Researcher: The target is a DUF1858 domain-containing protein from the Terrabacteria group: MKKISLDDTIFKIVTAYPEIKEILFGLGFEDIIKPMMLKTAGKLMTLRKGSSFKKIELNAIVEEFKLHGFEIEE

The starting nanobody, numbered sequentially along its chain, is: QLQLVESGGGLVQAGGSLRLSCTASGSTDFMGWFRQGPGKEREFVAVIDVGDGSTYYVDSVKGRFTISRDNAKNTLYLQMNSLKSEDTAVYYCAAVNLSDRKGFYWGKGTRVTVSS

A model of the two together, with the target as the first chain:
Amino acid sequence: MKKISLDDTIFKIVTAYPEIKEILFGLGFEDIIKPMMLKTAGKLMTLRKGSSFKKIELNAIVEEFKLHGFEIEE
Amino acid sequence: QLQLVESGGGLVQAGGSLRLSCTASGSTDFMGWFRQGPGKEREFVAVIDVGDGSTYYVDSVKGRFTISRDNAKNTLYLQMNSLKSEDTAVYYCAAVNLSDRKGFYWGKGTRVTVSS
């Protein structure tokens, strides 16, 4: 089971599991996964912050990650 | 159009200190510093989240450099202590506004030279 936290940085989880880029793209997080954005804003952005910024329900993010074989901790 | 104006670069002896400033003309979500040394590619130095103040640094400057922001002045700072010759570079201010999707906005850069 692949495990990530809503409070891990986007940089950390994409580095650990590159397939997360496609999940983030499908959820509407298109800009953060661009290389320069990932190397900078991605070092501080998290799924929890992104949920608030994009006004996407946190449960929708959790369910999308579960569909791709991830377990969300917390 | 978001504009970034850096200042504070100069010549400094190894072991010395220097403070860089960058004033932004509009709102930003993240701000940071990059640098480009002689014959090298531009590299990440530090970033700050404007909203919550969290910071991240490249390992080579951690403990020596401090990124901070004065929200009232819309000004980003980089305090550089214990400078080494390998810190010699043109330092660029960068900013991100996630709402406009234009990517990074860059300043013109300010040169820092560390002599031994």
């Amino acid at each position: 089971m692949k495990k990530i936290s809503l409070d891990d940085t986007i940089f950390k989880i994409v580095t650990a599991y590159p397939e997360i880029k496609e999940i983030l793209f499908g959820l509407g997080f298109e800009d953060i996964i661009k290389p320069m954005m990932l190397k900078t804003a991605g070092k501080l952005m998290t799924l929890r912050k992104g949920s608030s910024f994009k006004k996407i329900e946190l449960n929708a993010i959790v369910e999308e990650f579960k569909l791709h074989g991830f377990e969300i901790e917390e | 159009q978001l504009q970034l104006v850096e200042s504070g670069g100069g010549l400094v002896q190894a072991g010395g200190s220097l403070r860089l400033s960058c004033t932004a003309s509009g709102s930003t979500d993240f701000m940071g510093w990059f640098r480009q040394g002689p014959g090298k590619e531009r590299e990440f130095v530090a970033v700050i989240d404007v909203g919550d103040g969290s910071t991240y640094y490249v390992d080579s400057v951690k403990g020596r450099f401090t990124i901070s922001r004065d929200n009232a002045k819309n000004t980003l700072y980089l305090q550089m202590n214990s400078l080494k010759s390998e810190d010699t570079a043109v330092y660029y201010c960068a900013a991100v506004n996630l709402s406009d999707r234009k990517g990074f906005y860059w300043g013109k850069g300010t040169r820092v030279t560390v002599s031994s």

Modeller: All structures and outcomes here come from computed predictions of the interface, not from measurements.

Researcher: Would F30L strengthen how the binder grips the target?

Modeller: No, it weakens the predicted grip. The binder's Phe30 rests against target Ala41, Leu44 and Met45, whereas leucine reaches only Met45. Binder Phe104 also loses touch with target Thr40. The smaller side chain seems unable to span this hydrophobic patch, and the starting design remains the reference.

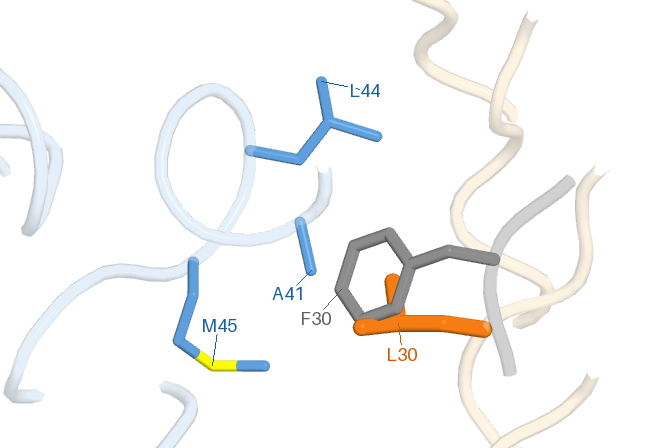
F30L is shown with the old side chain in gray, the new one in orange, and target Ala41, Leu44 and Met45 in blue. Only one of the repeated predictions is pictured each time, with dashes for its possible hydrogen bonds; some don't hold up in repeat predictions, and the text doesn't count them.

Researcher: What verdict would you give F104H for binding the target?

Modeller: Unfavourable; predicted binding goes down. Phenylalanine lies against target Met36, Met37 and Thr40, but histidine keeps only Met36, and binder Phe44 loses Thr40 too. A smaller, more polar ring probably suits these methionines less well.

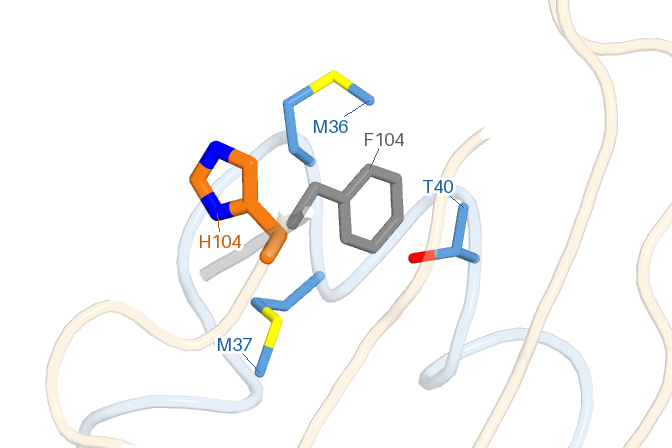
F104H is shown with target Met36, Met37 and Thr40.

Researcher: Assess whether V96R with R101Y damages binding to the target.

Modeller: It does; modelled binding suffers. The new Arg96 keeps valine's contact with target Met37 and adds a salt bridge to target Asp31. The old Arg101 lies against Asp31, near the like charge of target Lys54, while its replacement hydrogen-bonds to that lysine. These look like gains, so the contacts don't explain the decline.

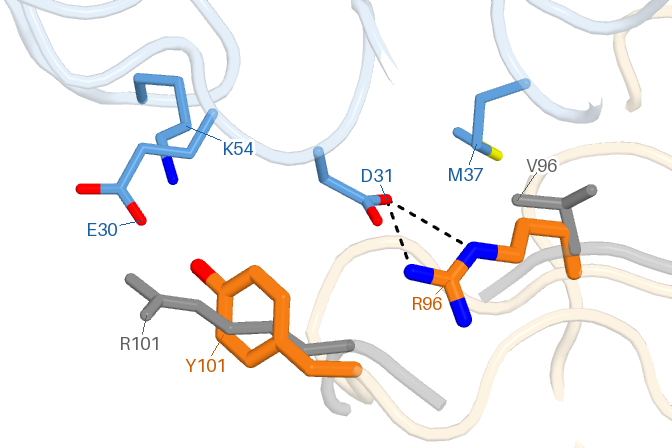
V96R and R101Y are shown with target Glu30, Asp31, Met37 and Lys54.

Researcher: Can D49S with Y56V be regarded as beneficial for engaging the target?

Modeller: No, the pair is predicted to be detrimental. Binder Asp49 forms a salt bridge with target Lys49; serine gives that up and only grazes target Leu44. Valine, like the tyrosine it replaces, meets target Lys43 and Leu44. The lost charge pairing is a plausible cause, though the smaller side chain at 56 may contribute.

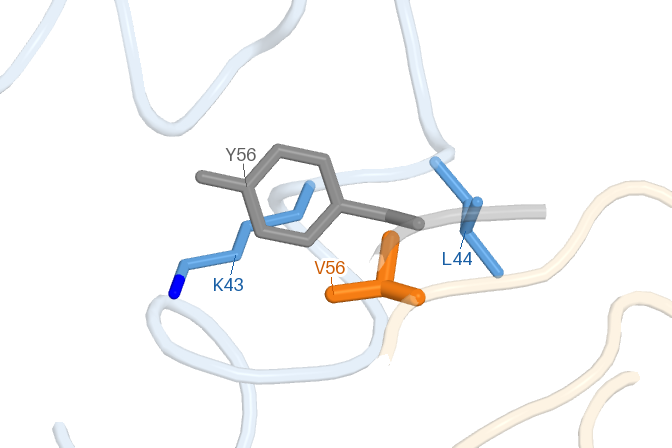
Y56V is shown with target Lys43 and Leu44.

Researcher: Does I48F with T55V make this a better binder?

Modeller: No, it's much the same in the prediction, so the reference stands. Both positions only brush target Leu44 before and after, which may be why these side chains matter so little.

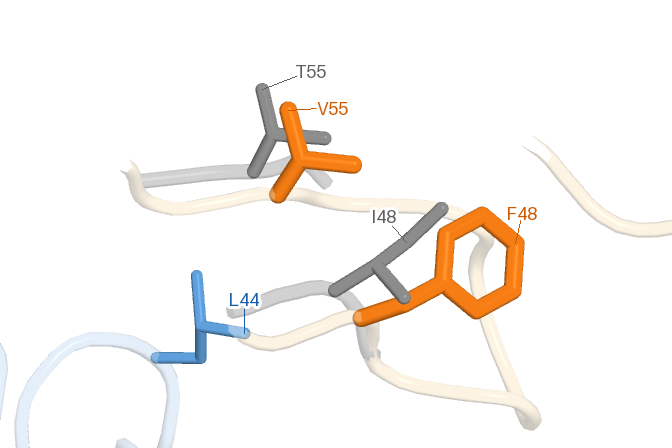
I48F and T55V are shown with target Leu44.

Researcher: Would D29L with R101P strengthen the grip?

Modeller: No, predicted binding stays roughly where it was, and neither change is kept. Leucine settles against target Phe53, which aspartate hardly reaches, and binder Leu98 gains target Met37. Proline gives up arginine's contact with target Asp31 but also removes a positive charge near target Lys54, while binder Phe44 loses target Thr40. The gains and losses may cancel.

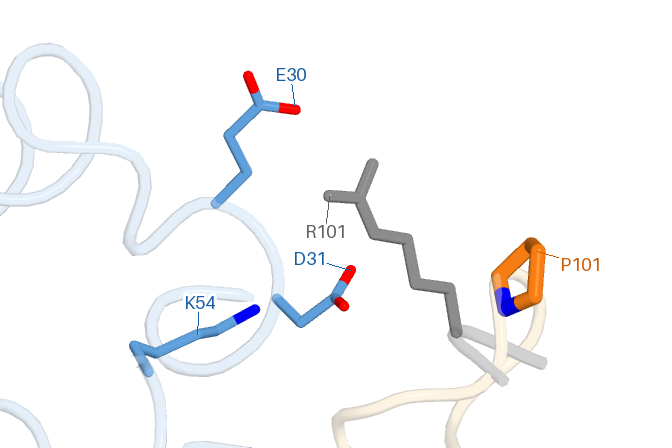
R101P is shown with target Glu30, Asp31 and Lys54.

Researcher: What is your verdict on T55W with F104W?

Modeller: Favourable; computed binding goes up, and this candidate becomes the reference. Binder Trp104 loses phenylalanine's contact with target Met36 but keeps Met37 and Thr40, adding a hydrogen bond to the threonine. Position 55 still only skims target Leu44. That suggests the ring with a hydrogen-bond donor is what helps, though the two changes aren't tested separately.

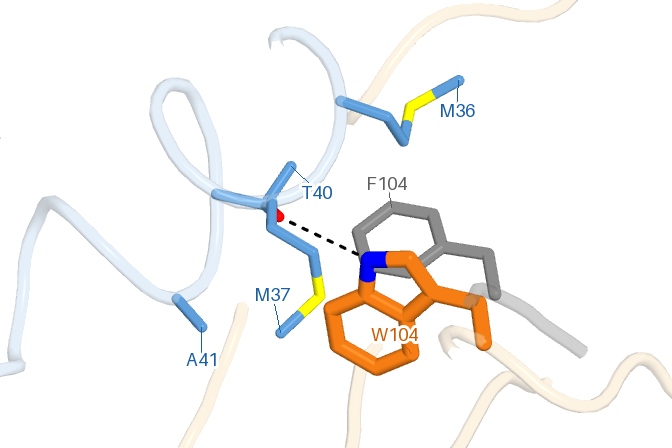
F104W is shown with target Met36, Met37, Thr40 and Ala41.

Researcher: Assess whether R101H with W104Y damages binding.

Modeller: It doesn't; predicted binding improves, and both changes join Trp55 in the reference. Histidine hydrogen-bonds to target Asp31, where arginine merely rests against it, and the like-charge pairing with target Lys54 is gone. Tyrosine keeps a hydrogen bond to target Thr40 and the contact with Met37, while recovering Met36. Either change, or both, could supply the gain.

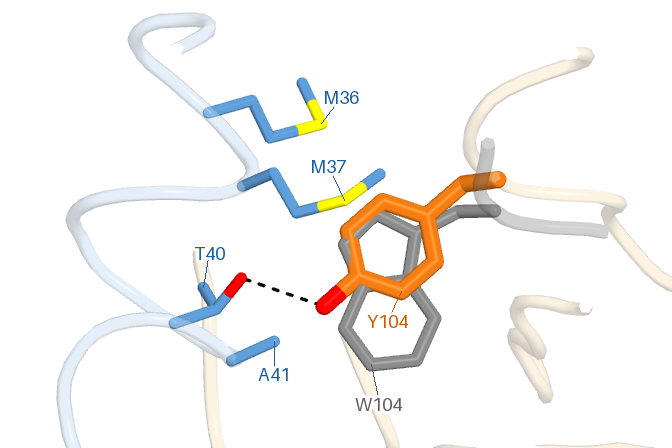
W104Y is shown with target Met36, Met37, Thr40 and Ala41.

Researcher: Can the reversal H101R, on its own, be regarded as beneficial?

Modeller: No, it is predicted to be highly detrimental. Arginine finds no stable partner, and the hydrogen bond to target Asp31 disappears. Packing shifts elsewhere, and binder Tyr56 and Tyr104 lose their hydrogen bonds to target Lys43 and Thr40, respectively. Histidine therefore matters in this reference, perhaps because a compact, largely neutral ring fits between target Asp31 and Lys54 better than a long cation.

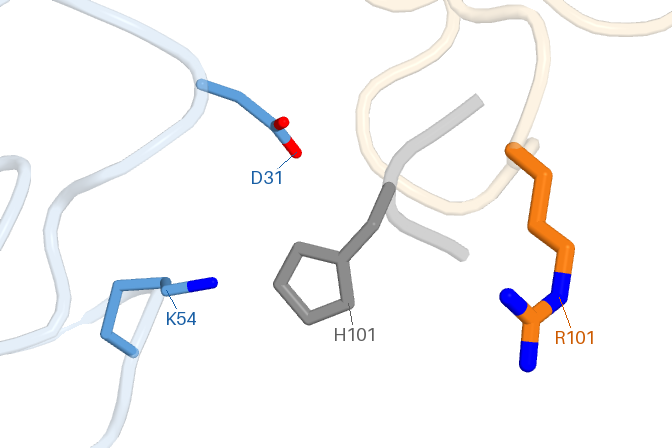
H101R is shown with target Asp31 and Lys54.

Researcher: Does Y104M make the nanobody a better binder?

Modeller: No, a far worse one in the model. Methionine touches target Met36 and Thr40, but loses Met37 and tyrosine's hydrogen bond to Thr40. The bond from binder Tyr56 to target Lys43 also goes. A flexible hydrophobic chain apparently cannot stand in for a broad ring with a polar tip.

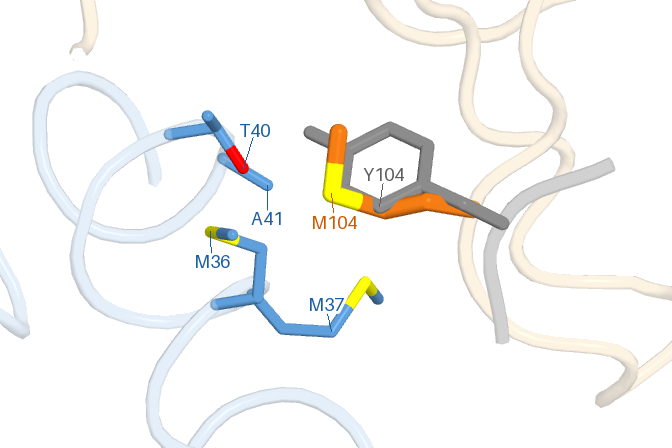
Y104M is shown with target Met36, Met37, Thr40 and Ala41.

Researcher: Would D29L alone tighten the binder's hold?

Modeller: No, expected binding stays about level, and the reference keeps Asp29. Here the aspartate already lies against target Phe53, and leucine does the same, so the extra hydrophobicity seems to add little.

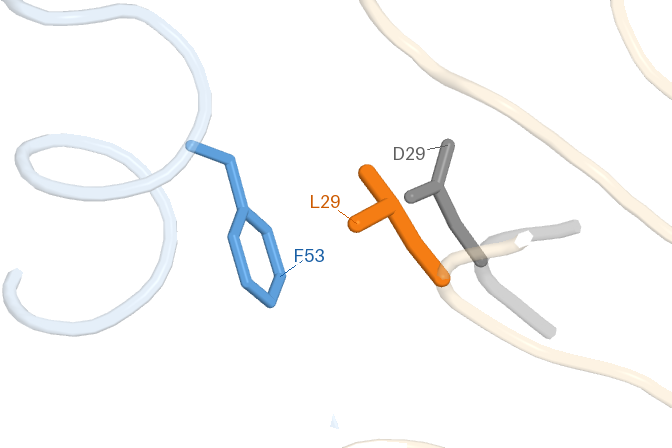
D29L is shown with target Phe53.

Researcher: What verdict would you give S99M with G103V?

Modeller: Unfavourable; modelled binding falls. Neither serine nor methionine at 99 holds a lasting contact, while valine presses against target Met37, which glycine scarcely reaches. That added contact doesn't explain the loss. Glycine may allow a loop shape that branched valine resists, but this pair cannot establish that.

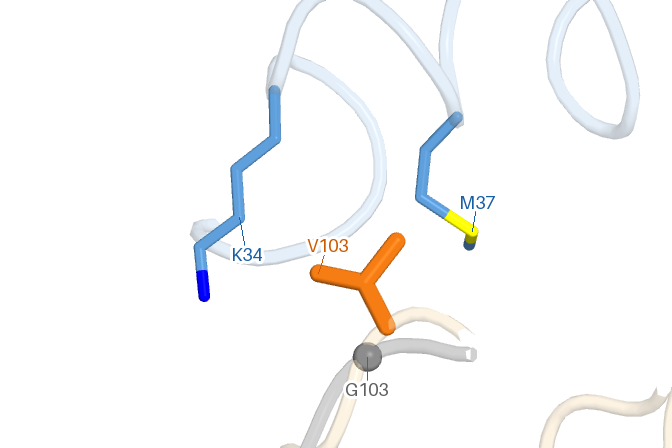
G103V is shown with target Lys34 and Met37.

Researcher: Assess whether F30G with V96W damages binding.

Modeller: It does; predicted binding suffers severely. The binder can't be placed reliably on the target, so there are no new contacts to interpret. Glycine removes the ring covering target Ala41, Leu44 and Met45, and tryptophan adds bulk where valine meets target Met37. A cavity, crowding or both could be responsible.

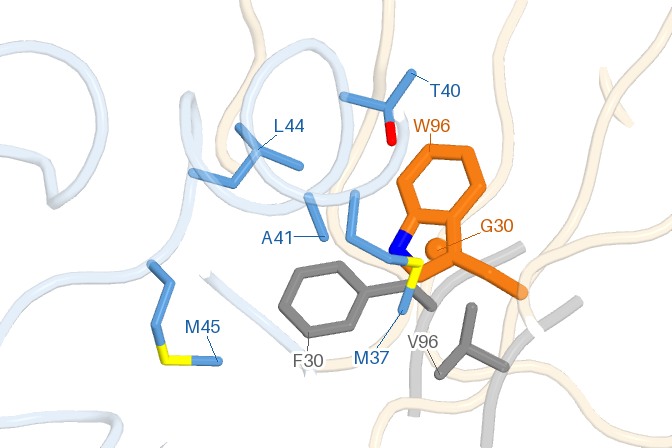
F30G and V96W are shown with target Met37, Thr40, Ala41, Leu44 and Met45.

Researcher: Can F30V be considered beneficial for engaging the target?

Modeller: No, it is strongly detrimental in the prediction. Valine retains target Ala41 but loses Leu44 and Met45. As with leucine earlier, hydrophobic character without phenylalanine's reach appears insufficient.

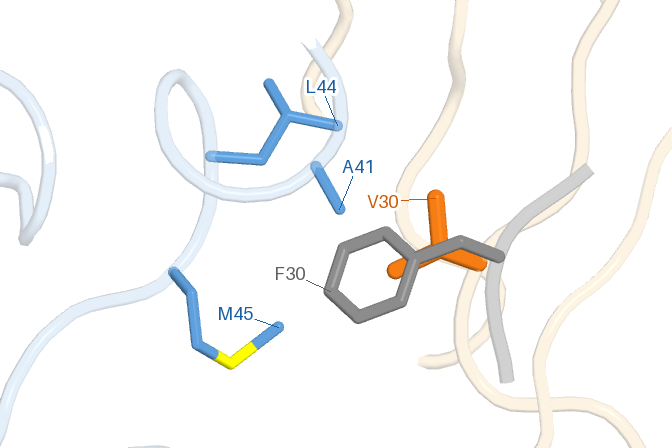
F30V is shown with target Ala41, Leu44 and Met45.

Researcher: Does F30M with L98E make a better binder?

Modeller: No, a much worse one is predicted. Methionine keeps phenylalanine's partners, target Ala41, Leu44 and Met45. Glutamate keeps leucine's contact with target Phe53, adds Met45, and engages target Lys54 through packing, a salt bridge and a backbone hydrogen bond. Nearby binder residues gain hydrogen bonds too. However, the new carboxylate sits close to target Asp31. Repulsion there, the cost of burying a charge or the missing ring at 30 might outweigh the added contacts.

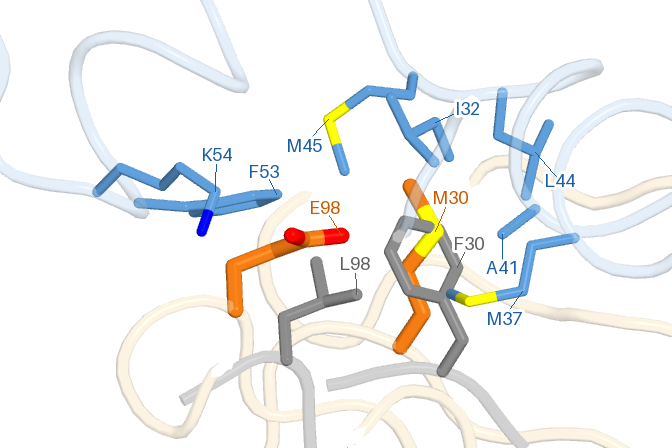
F30M and L98E are shown with target residues including Ala41, Leu44, Met45, Phe53 and Lys54.

Researcher: Would D52W with L98N strengthen the grip?

Modeller: No, it greatly weakens the computed grip, leaving no trustworthy arrangement of the complex. In the reference, binder Asp52 forms a salt bridge with target Lys49, and binder Leu98 leans on target Phe53. Tryptophan removes the charge and asparagine makes a hydrophobic position polar, so either could be at fault.

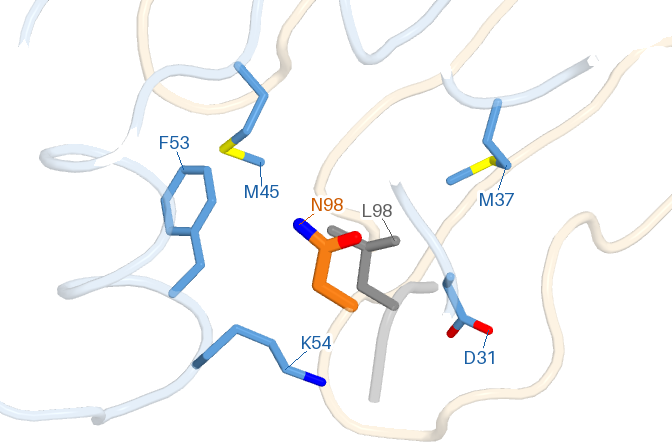
L98N is shown with target Asp31, Met37, Met45, Phe53 and Lys54.

Researcher: How would you judge I48L with S54V?

Modeller: Unfavourable; predicted binding drops. Binder Ser54 hydrogen-bonds to target Lys49, while valine, lacking a hydroxyl, merely brushes target Leu44. Position 48 stays at the fringe of Leu44 either way, making the lost hydrogen bond the likelier cause.

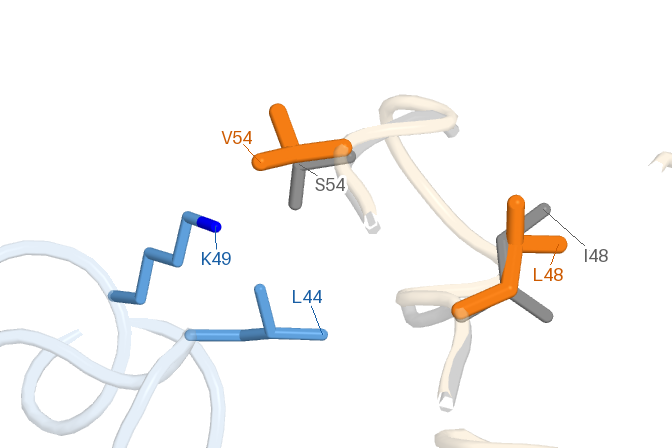
I48L and S54V are shown with target Leu44 and Lys49.

Researcher: Assess whether L98F damages binding to the target.

Modeller: It doesn't; modelled binding improves, and this candidate becomes the reference. Where leucine meets only target Phe53, phenylalanine also covers target Met45 and makes a backbone hydrogen bond with target Lys54. Binder His101 gains a hydrogen bond to Lys54, and binder Gly103 a backbone one to target Asp31. The larger, uncharged ring may seat the loop better, even though binder Asp100 now approaches the like charge of Asp31.

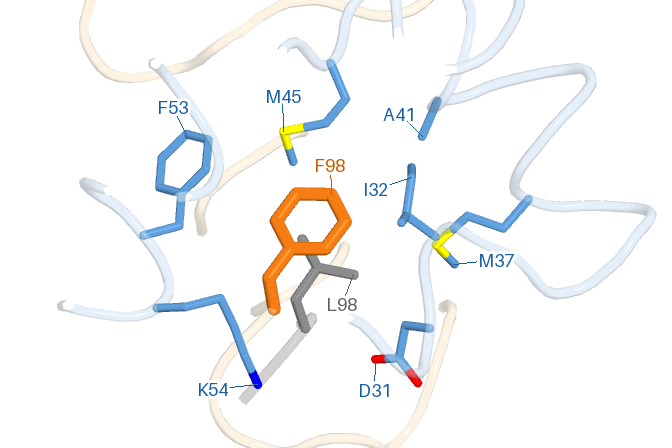
L98F is shown with target residues including Asp31, Met45, Phe53 and Lys54.

Researcher: Can I48S be regarded as beneficial?

Modeller: No, it is predicted to be inconsequential, and the reference keeps Ile48. Isoleucine and serine both make only glancing contact with target Leu44, consistent with a position that contributes little to the interface.

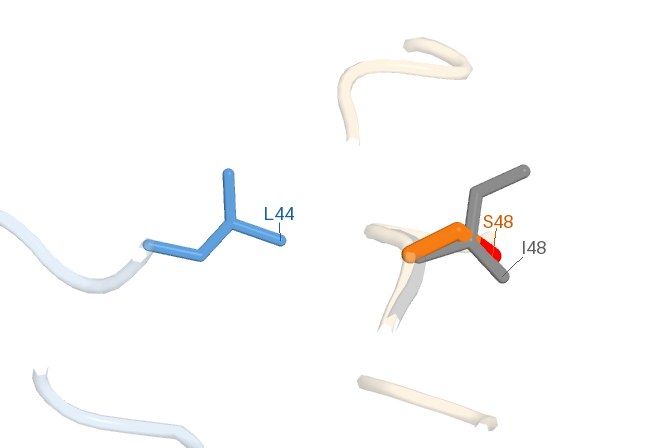
I48S is shown with target Leu44.

Researcher: Which candidate is best overall?

Modeller: The one carrying T55W, L98F, R101H and F104Y relative to the start, with far better predicted binding than that design. Its sequence is: QLQLVESGGGLVQAGGSLRLSCTASGSTDFMGWFRQGPGKEREFVAVIDVGDGSWYYVDSVKGRFTISRDNAKNTLYLQMNSLKSEDTAVYYCAAVNFSDHKGYYWGKGTRVTVSS

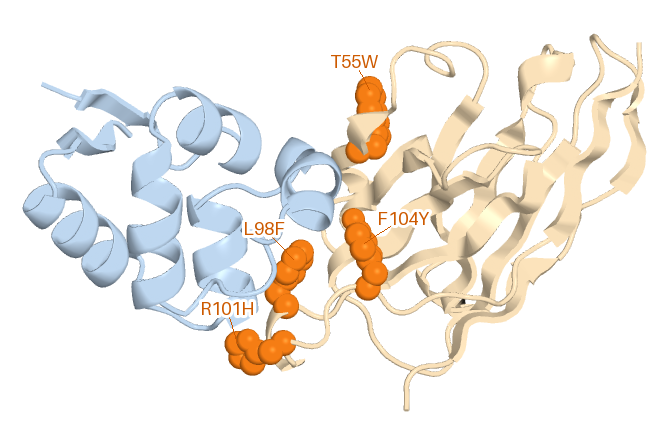
The whole final complex is shown with the target in pale blue, the binder in pale orange and the side chains that differ from the start as orange spheres.

Researcher: What does this target want from a binder?

Modeller: The predictions favour aromatic rings at binder positions 30, 98 and 104. Phenylalanines at 30 and 98 together cover target Ala41, Leu44, Met45 and Phe53. Tyrosine at 104 lies against target Met36 and Met37 while hydrogen-bonding to Thr40 and the backbone of Ala41.

Around those rings, they favour keeping binder Asp49, Asp52 and Ser54 as partners for target Lys49, binder Tyr56 against target Lys43, and small residues at 96 and 103, although that evidence comes from paired changes. Histidine is preferred at 101, near target Asp31 and Lys54, and bonds to the lysine in the final model. Binder positions 29, 48 and 55 appear more tolerant.

The predictions argue against shrinking the side chain at 30, putting histidine or methionine at 104, or restoring arginine at 101. Less certainly, they disfavour polar or acidic residues at 98 and removing the partners of target Lys49. Extra contacts alone are no assurance of better predicted binding.